Minibinder design against ribosomal protein bS18-alanine N-acetyltransferase

The target is the bacterial [ribosomal protein bS18]-alanine N-acetyltransferase.

Target sequence: MPKPRLIELKQSEIGDILLFSDRYRGNELNNLLQKDFVKLYALKCEDQLLGYAVVWFVEKEAQLHWFEIFEPFRGRGLGYTFMGELLSQLRREKIEKVTLEVSEKNTPALRVYKKFGFKRVGMRKNYYPDGSNALLMEITL

Starting binder sequence: MRIVETLRAELPDGFRAVVMIYDDGSFTVVIFDRYGVIYALPAPPGKRVRYRLDPERNRVDEFEVVD

The two are predicted to dock like this:
């Protein structure tokens, strides 16, 4: 398999994301991408999208609002590949800190974040509809 | 559009604000909470932005564009 690569996607390129992911409905992703502080990244192998991330940029800080490997491609270490490429890209963009919120029950995502050195810095109790807490995590780049 | 000015302020209780002003007069108000979580709101020229800090919950509430 050719090496997956990170690319930045434009608003006109989100069709496959909406097909393979149920995170955003209707015009939610389109509306987010109209904001000047929002960028969309994808992990791609040739013409195949493998996953995507939505990142907010303010000054030298970024917030990872969504990070997903599409279901057919899970279990292959691609989450680690994608996170590594994403953090490298954020360093090139002179980002010094990345934050995120994640359900304490999202074990696969937590494994990826911890592997790359994200540390828990806080918690919001009963934040998600299923009653789970949101862990607040950060990494200094 | 292009940022022509950035304003920075410390807010009570460890919150921070950044306002990015663009060449068309529009702007984005950003508030960071104590953990660095970003709350961001773009606004058109001539509008105001209101917000309410909730330090106990470490949140920003009522974050909206107003006349």

All structures are predicted, and the effect of each substitution is inferred from computation rather than measured.

Round 1 tests R16N/N58D, which ranks far worse than the starting design. Binder Arg16 forms a salt bridge with target Glu61, which a short, neutral asparagine cannot reproduce. Binder Asn58, which has a backbone hydrogen bond to target Arg124, becomes acidic. The variant has no reliable pose, so neither substitution can be singled out.

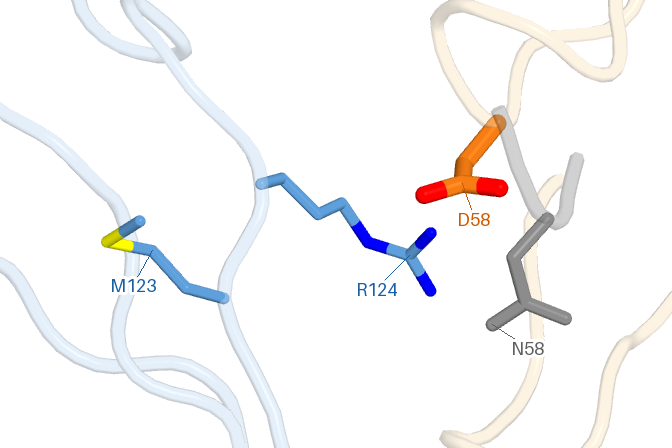
N58D beside target Met123 and Arg124, with the old side chain gray, the new one orange and target residues blue. In every panel, a dashed line is a polar contact in that particular model; the description keeps to bonds found in a majority of the models.

In round 2, R16W/R59G is predicted to bind much more weakly. Tryptophan also removes the charge facing target Glu61, while glycine replaces a binder arginine that only grazes target Arg124. The binder cannot be placed with confidence, and the lost salt bridge is one possible cause.

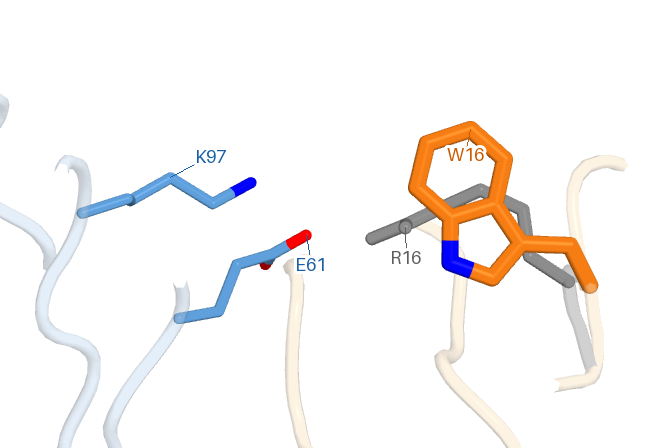
R16W overlaid on the earlier pose, near target Glu61 and Lys97.

Round 3, M1F/R57F, is expected to reduce affinity sharply. Binder Met1 and Arg57 sit in loops and merely brush target Asp36 and Arg124, respectively. Such marginal contacts do not explain why two phenylalanines leave the pose uncertain.

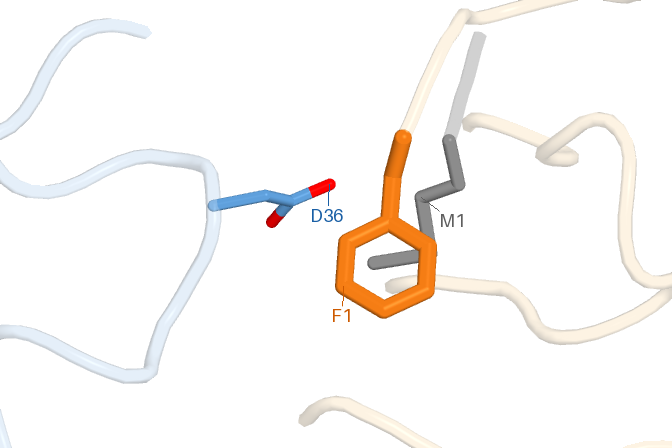
M1F overlaid on the earlier pose, near target Asp36.

D33K/Y35F, in round 4, ranks far worse. Binder Asp33 pairs with target Arg124, so lysine probably turns attraction into repulsion. Binder Tyr35, lying against target Val121, Gly122 and Leu136, loses only its hydroxyl. No dependable pose emerges.

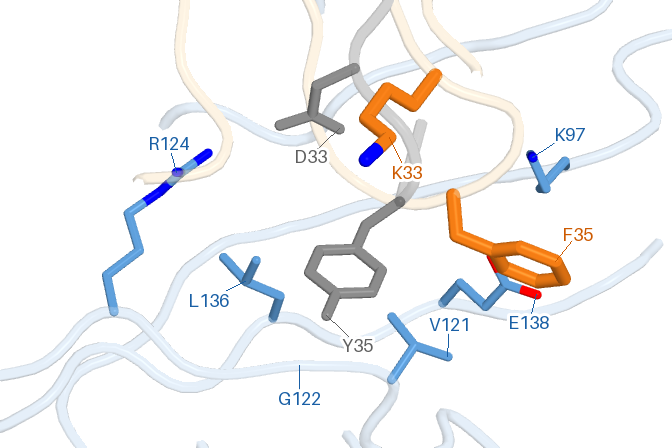
D33K/Y35F overlaid on the earlier pose, with target Lys97, Val121, Gly122, Arg124, Leu136 and Glu138.

Round 5 tries F32Y/Y39L, and the binder is predicted to bind far more weakly. Binder Phe32 gains a hydroxyl where it rests on target Val58 and Glu61, and leucine cannot make the hydrogen bond from binder Tyr39 to target Arg124. With the pose unresolved, the starting design remains the current lead.

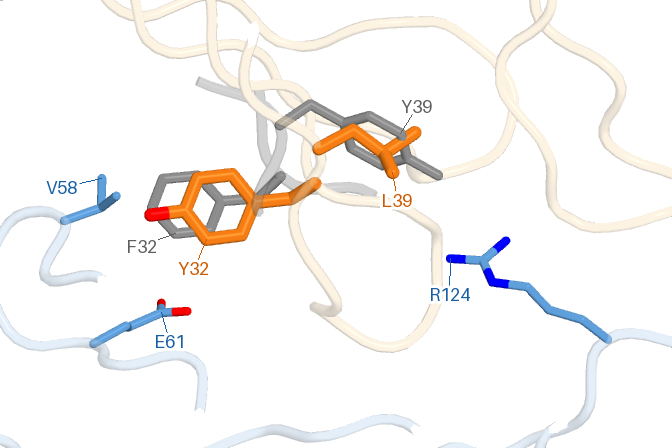
F32Y/Y39L with target Val58, Glu61 and Arg124.

In round 6, M20R/V30F is expected to enhance affinity, and it becomes the current lead. Binder Met20 has no stable target contact, whereas arginine forms a salt bridge with target Asp36. Binder Phe30 keeps the valine's contact with target Val58 and also reaches target Phe37, which binder Pro42 no longer touches. The added charge pair, the wider hydrophobic contact or both could account for the gain.

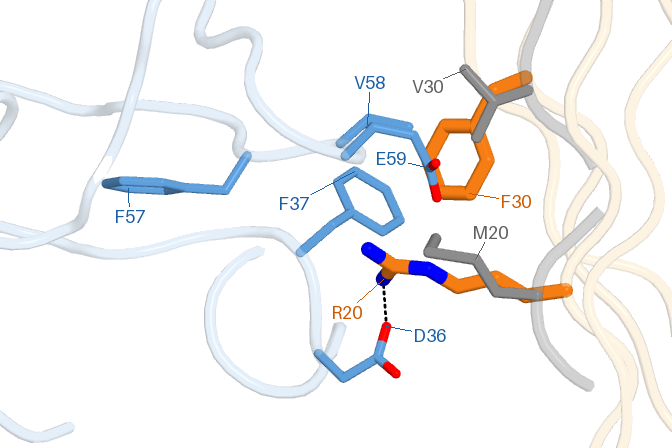
M20R/V30F with target Asp36, Phe37, Phe57, Val58 and Glu59.

Round 7 tests V37L alone, which ranks far worse than the current lead and is dropped. Binder Val37 lies on strand 4 against target Glu101 and Leu136. Leucine gives no trustworthy pose, perhaps because the longer side chain lacks room among its neighbors in this design.

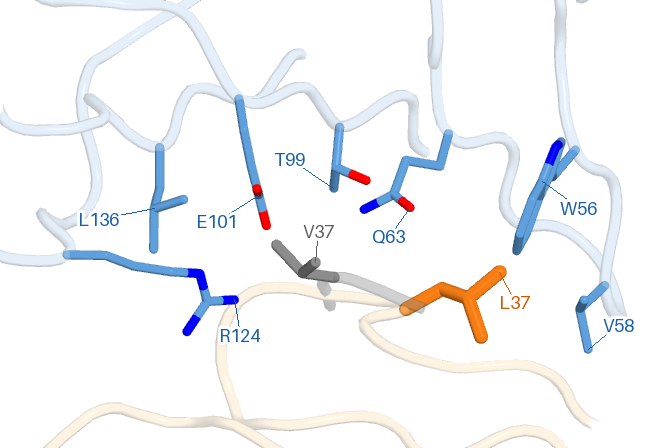
V37L with target Trp56, Val58, Gln63, Thr99, Glu101, Arg124 and Leu136.

With Y35A in round 8, the binder is predicted to bind more tightly, and the substitution is carried forward. Alanine in this binder loop gives up the tyrosine's contacts with target Val121 and Gly122 but still meets Leu136. The ring is evidently dispensable, and removing it may relieve crowding.

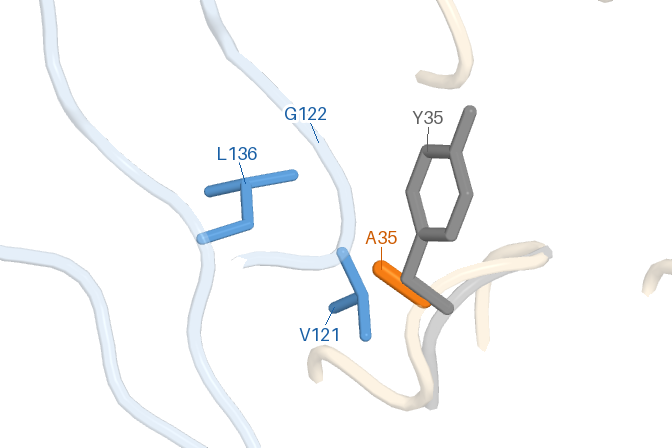
Y35A with target Val121, Gly122 and Leu136.

Round 9 returns to F32Y on its own, and it ranks worse. Tyrosine keeps the contacts with target Val58 and Glu61 and adds a hydrogen bond to the Val58 backbone. Binder Thr28 gains contact with target Phe37, but binder Ile38 loses target Trp56. The new bond may not repay the disturbed packing, so Phe32 stays.

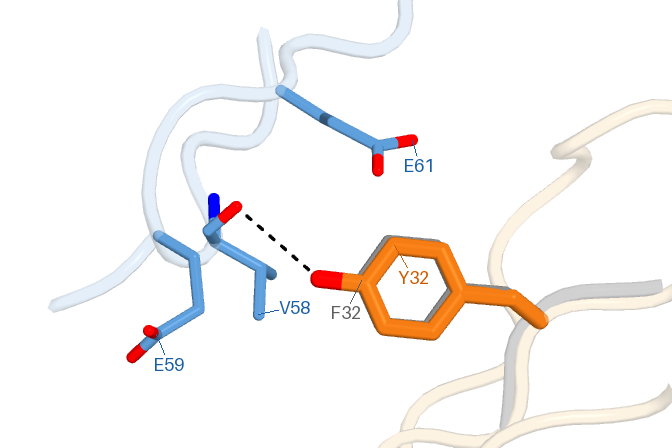
F32Y with target Val58, Glu59 and Glu61.

A17L/V37L, in round 10, is expected to enhance affinity and takes over as the current lead. Binder position 17 has no lasting target contact with either side chain. Binder Leu37 retains target Glu101 and Leu136 and extends to Gln63, Thr99 and Leu100, although binder Gly36 loses its backbone hydrogen bond to Thr99.

The contrast with round 7 suggests that leucine here depends on its surroundings. Binder positions 35 and 37 both touch target Leu136, so Y35A may have made room. A17L could instead help through the binder's own fold, and no variant separates these explanations.

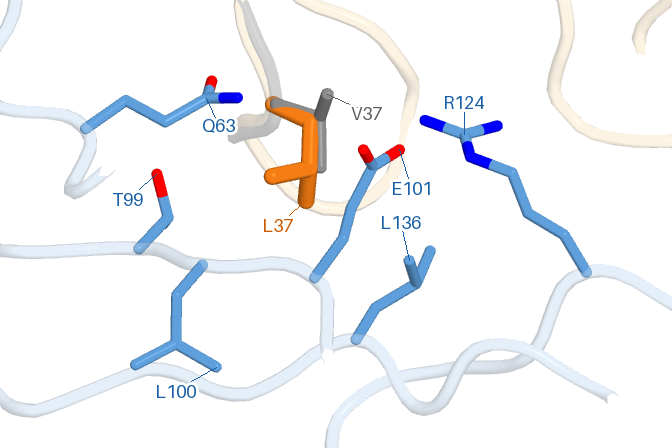
V37L with target Gln63, Thr99, Leu100, Glu101, Arg124 and Leu136.

Round 11, F30E/D33Y, is predicted to bind much more weakly. Glutamate puts a charge where binder Phe30 covers the hydrophobic target residues Phe37 and Val58, and tyrosine removes the acid that pairs with target Arg124. Either could explain the lack of a convincing pose.

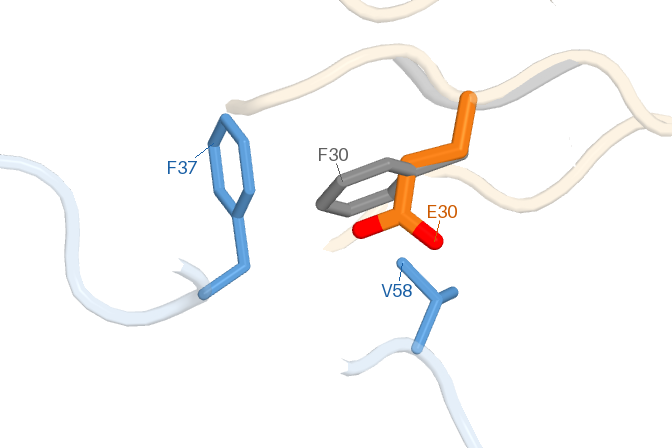
F30E overlaid on the earlier pose, near target Phe37 and Val58.

In round 12, I3H/G36T ranks far worse. Binder Ile3 is at the fringe of target Asp36, and binder Gly36 only skims target Glu61 and Thr99. The pose becomes uncertain. Threonine may not fit the space or backbone shape that glycine allows, though the histidine could also contribute.

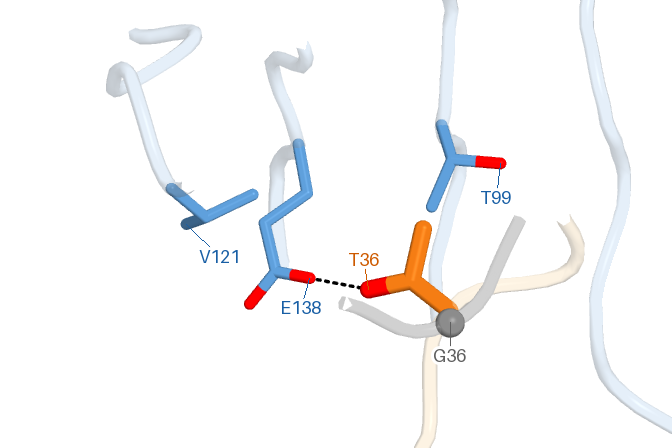
G36T with target Thr99, Val121 and Glu138.

The single substitution L7V, in round 13, is expected to reduce affinity greatly. Neither leucine nor valine at this strand 1 position of the binder makes a persistent target contact, so the interface offers no explanation. An effect on the binder's internal packing is possible.

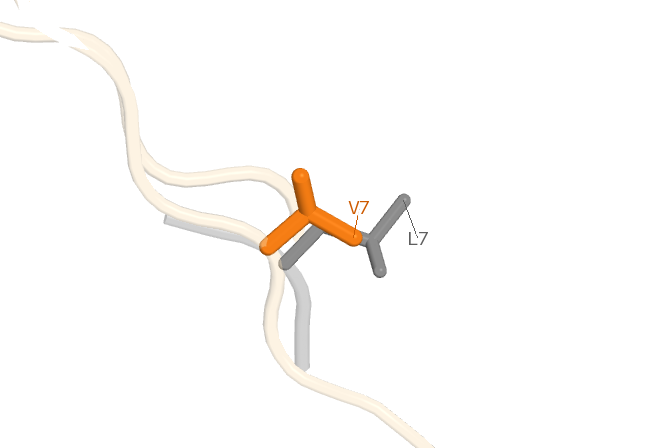
L7V, with no target residue close enough to be drawn.

Round 14 combines R16Y/F32L, which ranks far worse and yields no settled pose. Tyrosine cannot form the salt bridge to target Glu61, and leucine offers less surface than phenylalanine to target Val58 and Glu61. All three replacements of binder Arg16 fare badly, but each comes with a second substitution, so its importance remains an inference.

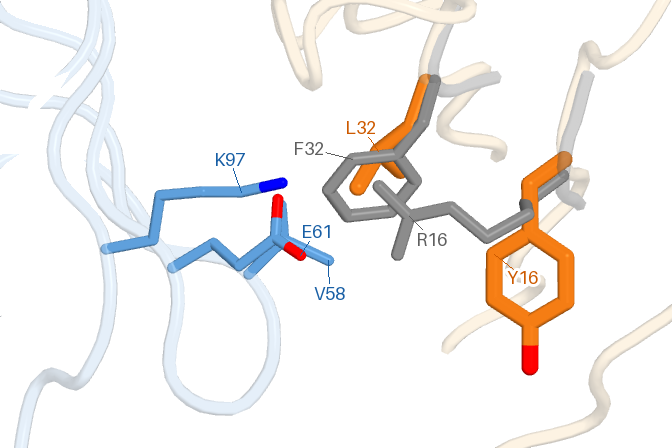
R16Y/F32L with target Val58, Glu61 and Lys97.

For R20N/L37K in round 15, the binder is predicted to bind far more weakly. Binder Asn20 loses the salt bridge to target Asp36 and scarcely reaches target Glu59. Binder Lys37 forms a salt bridge with target Glu101 and a hydrogen bond to Tyr127, but gives up packing against Gln63, Thr99, Leu100 and Leu136 and brings its charge near Arg124.

Binder Tyr39 and the backbone of binder Arg57 also gain hydrogen bonds to target Arg124. Together, the new polar contacts apparently do not make up for what is lost.

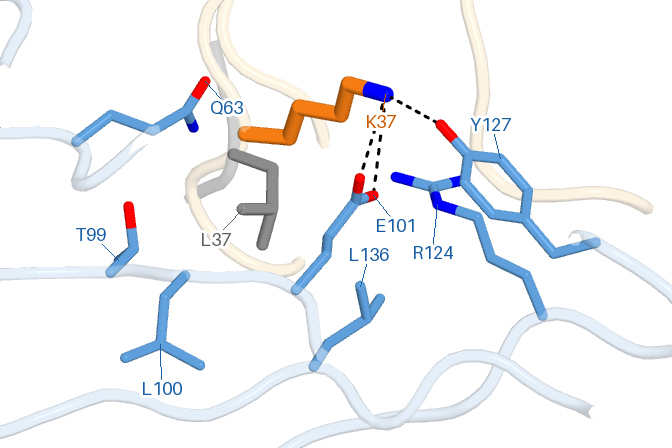
L37K with target Gln63, Thr99, Leu100, Glu101, Arg124, Tyr127 and Leu136.

Round 16 tests F32H/L37R, which is expected to reduce affinity severely. Histidine is more polar than the phenylalanine lying on target Val58, and arginine again replaces the broadly packed binder Leu37 with a positive charge. Both plausibly weaken hydrophobic contact, but no reliable pose is available to show it.

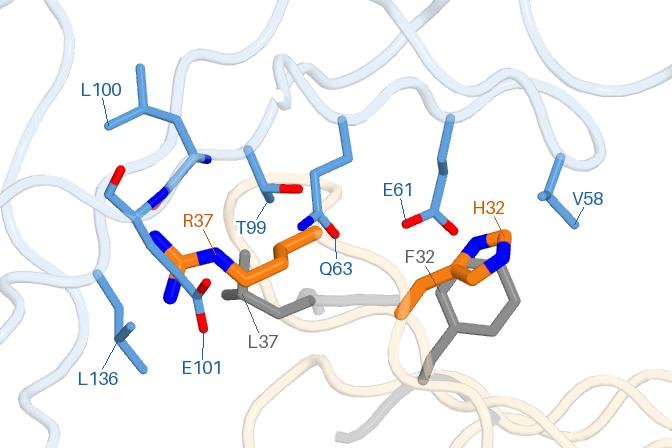
F32H/L37R overlaid on the earlier pose, with target Val58, Glu61, Gln63, Thr99, Leu100, Glu101 and Leu136.

In round 17, D33E/Y39H ranks worse and is not kept. Binder Glu33 preserves the salt bridge to target Arg124. Binder His39 keeps the tyrosine's faint contact with target Trp56 but not the one with Arg124. Binder Ala35 and Leu37 both lose target Leu136, and Leu37 also loses target Thr99, suggesting that one or both substitutions shift this edge of the binder.

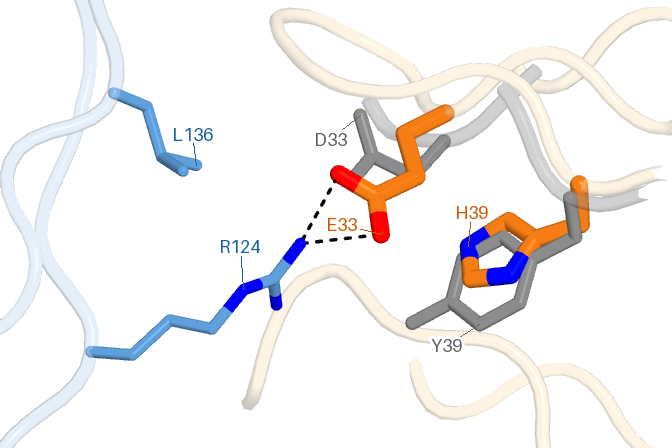
D33E/Y39H with target Arg124 and Leu136.

The best design is the round 10 lead, A17L/M20R/V30F/Y35A/V37L. It ranks far better than the starting design and has a confidently predicted interface.

Final binder sequence: MRIVETLRAELPDGFRLVVRIYDDGSFTVFIFDRAGLIYALPAPPGKRVRYRLDPERNRVDEFEVVD

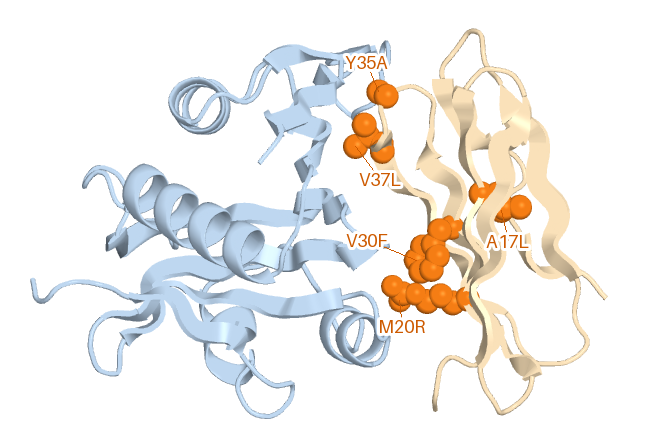
The final complex, with the target pale blue, the binder pale orange and side chains that differ from the start as orange spheres.

The predictions favor a hydrophobic binder face over target Phe37, Trp56 and Val58, supplied by Val18, Phe30, Phe32, Ile38 and Ala40. Ile38 also makes a backbone hydrogen bond to target Gln63. Near target Leu136, they favor a small residue at binder position 35 and leucine at 37, the latter only in a design that also carries Ala35 and Leu17.

Around this packing, the favored design matches the target's charges. Binder Arg8, Arg16 and Arg20 pair with target Glu59, Glu61 and Asp36, respectively, and binder Tyr22 hydrogen-bonds to Asp36. Binder Asp33 pairs with target Arg124, which binder Asn58 also meets through a backbone hydrogen bond.

The predictions argue against tyrosine at binder position 32 and against shortening Leu7, despite its lack of steady target contact. On the weaker evidence of paired substitutions, they also disfavor removing the charges at 16, 20 or 33, placing charges at 30 or 37, and enlarging Gly36. An extra hydrogen bond or salt bridge is not expected to guarantee tighter binding when existing packing is lost.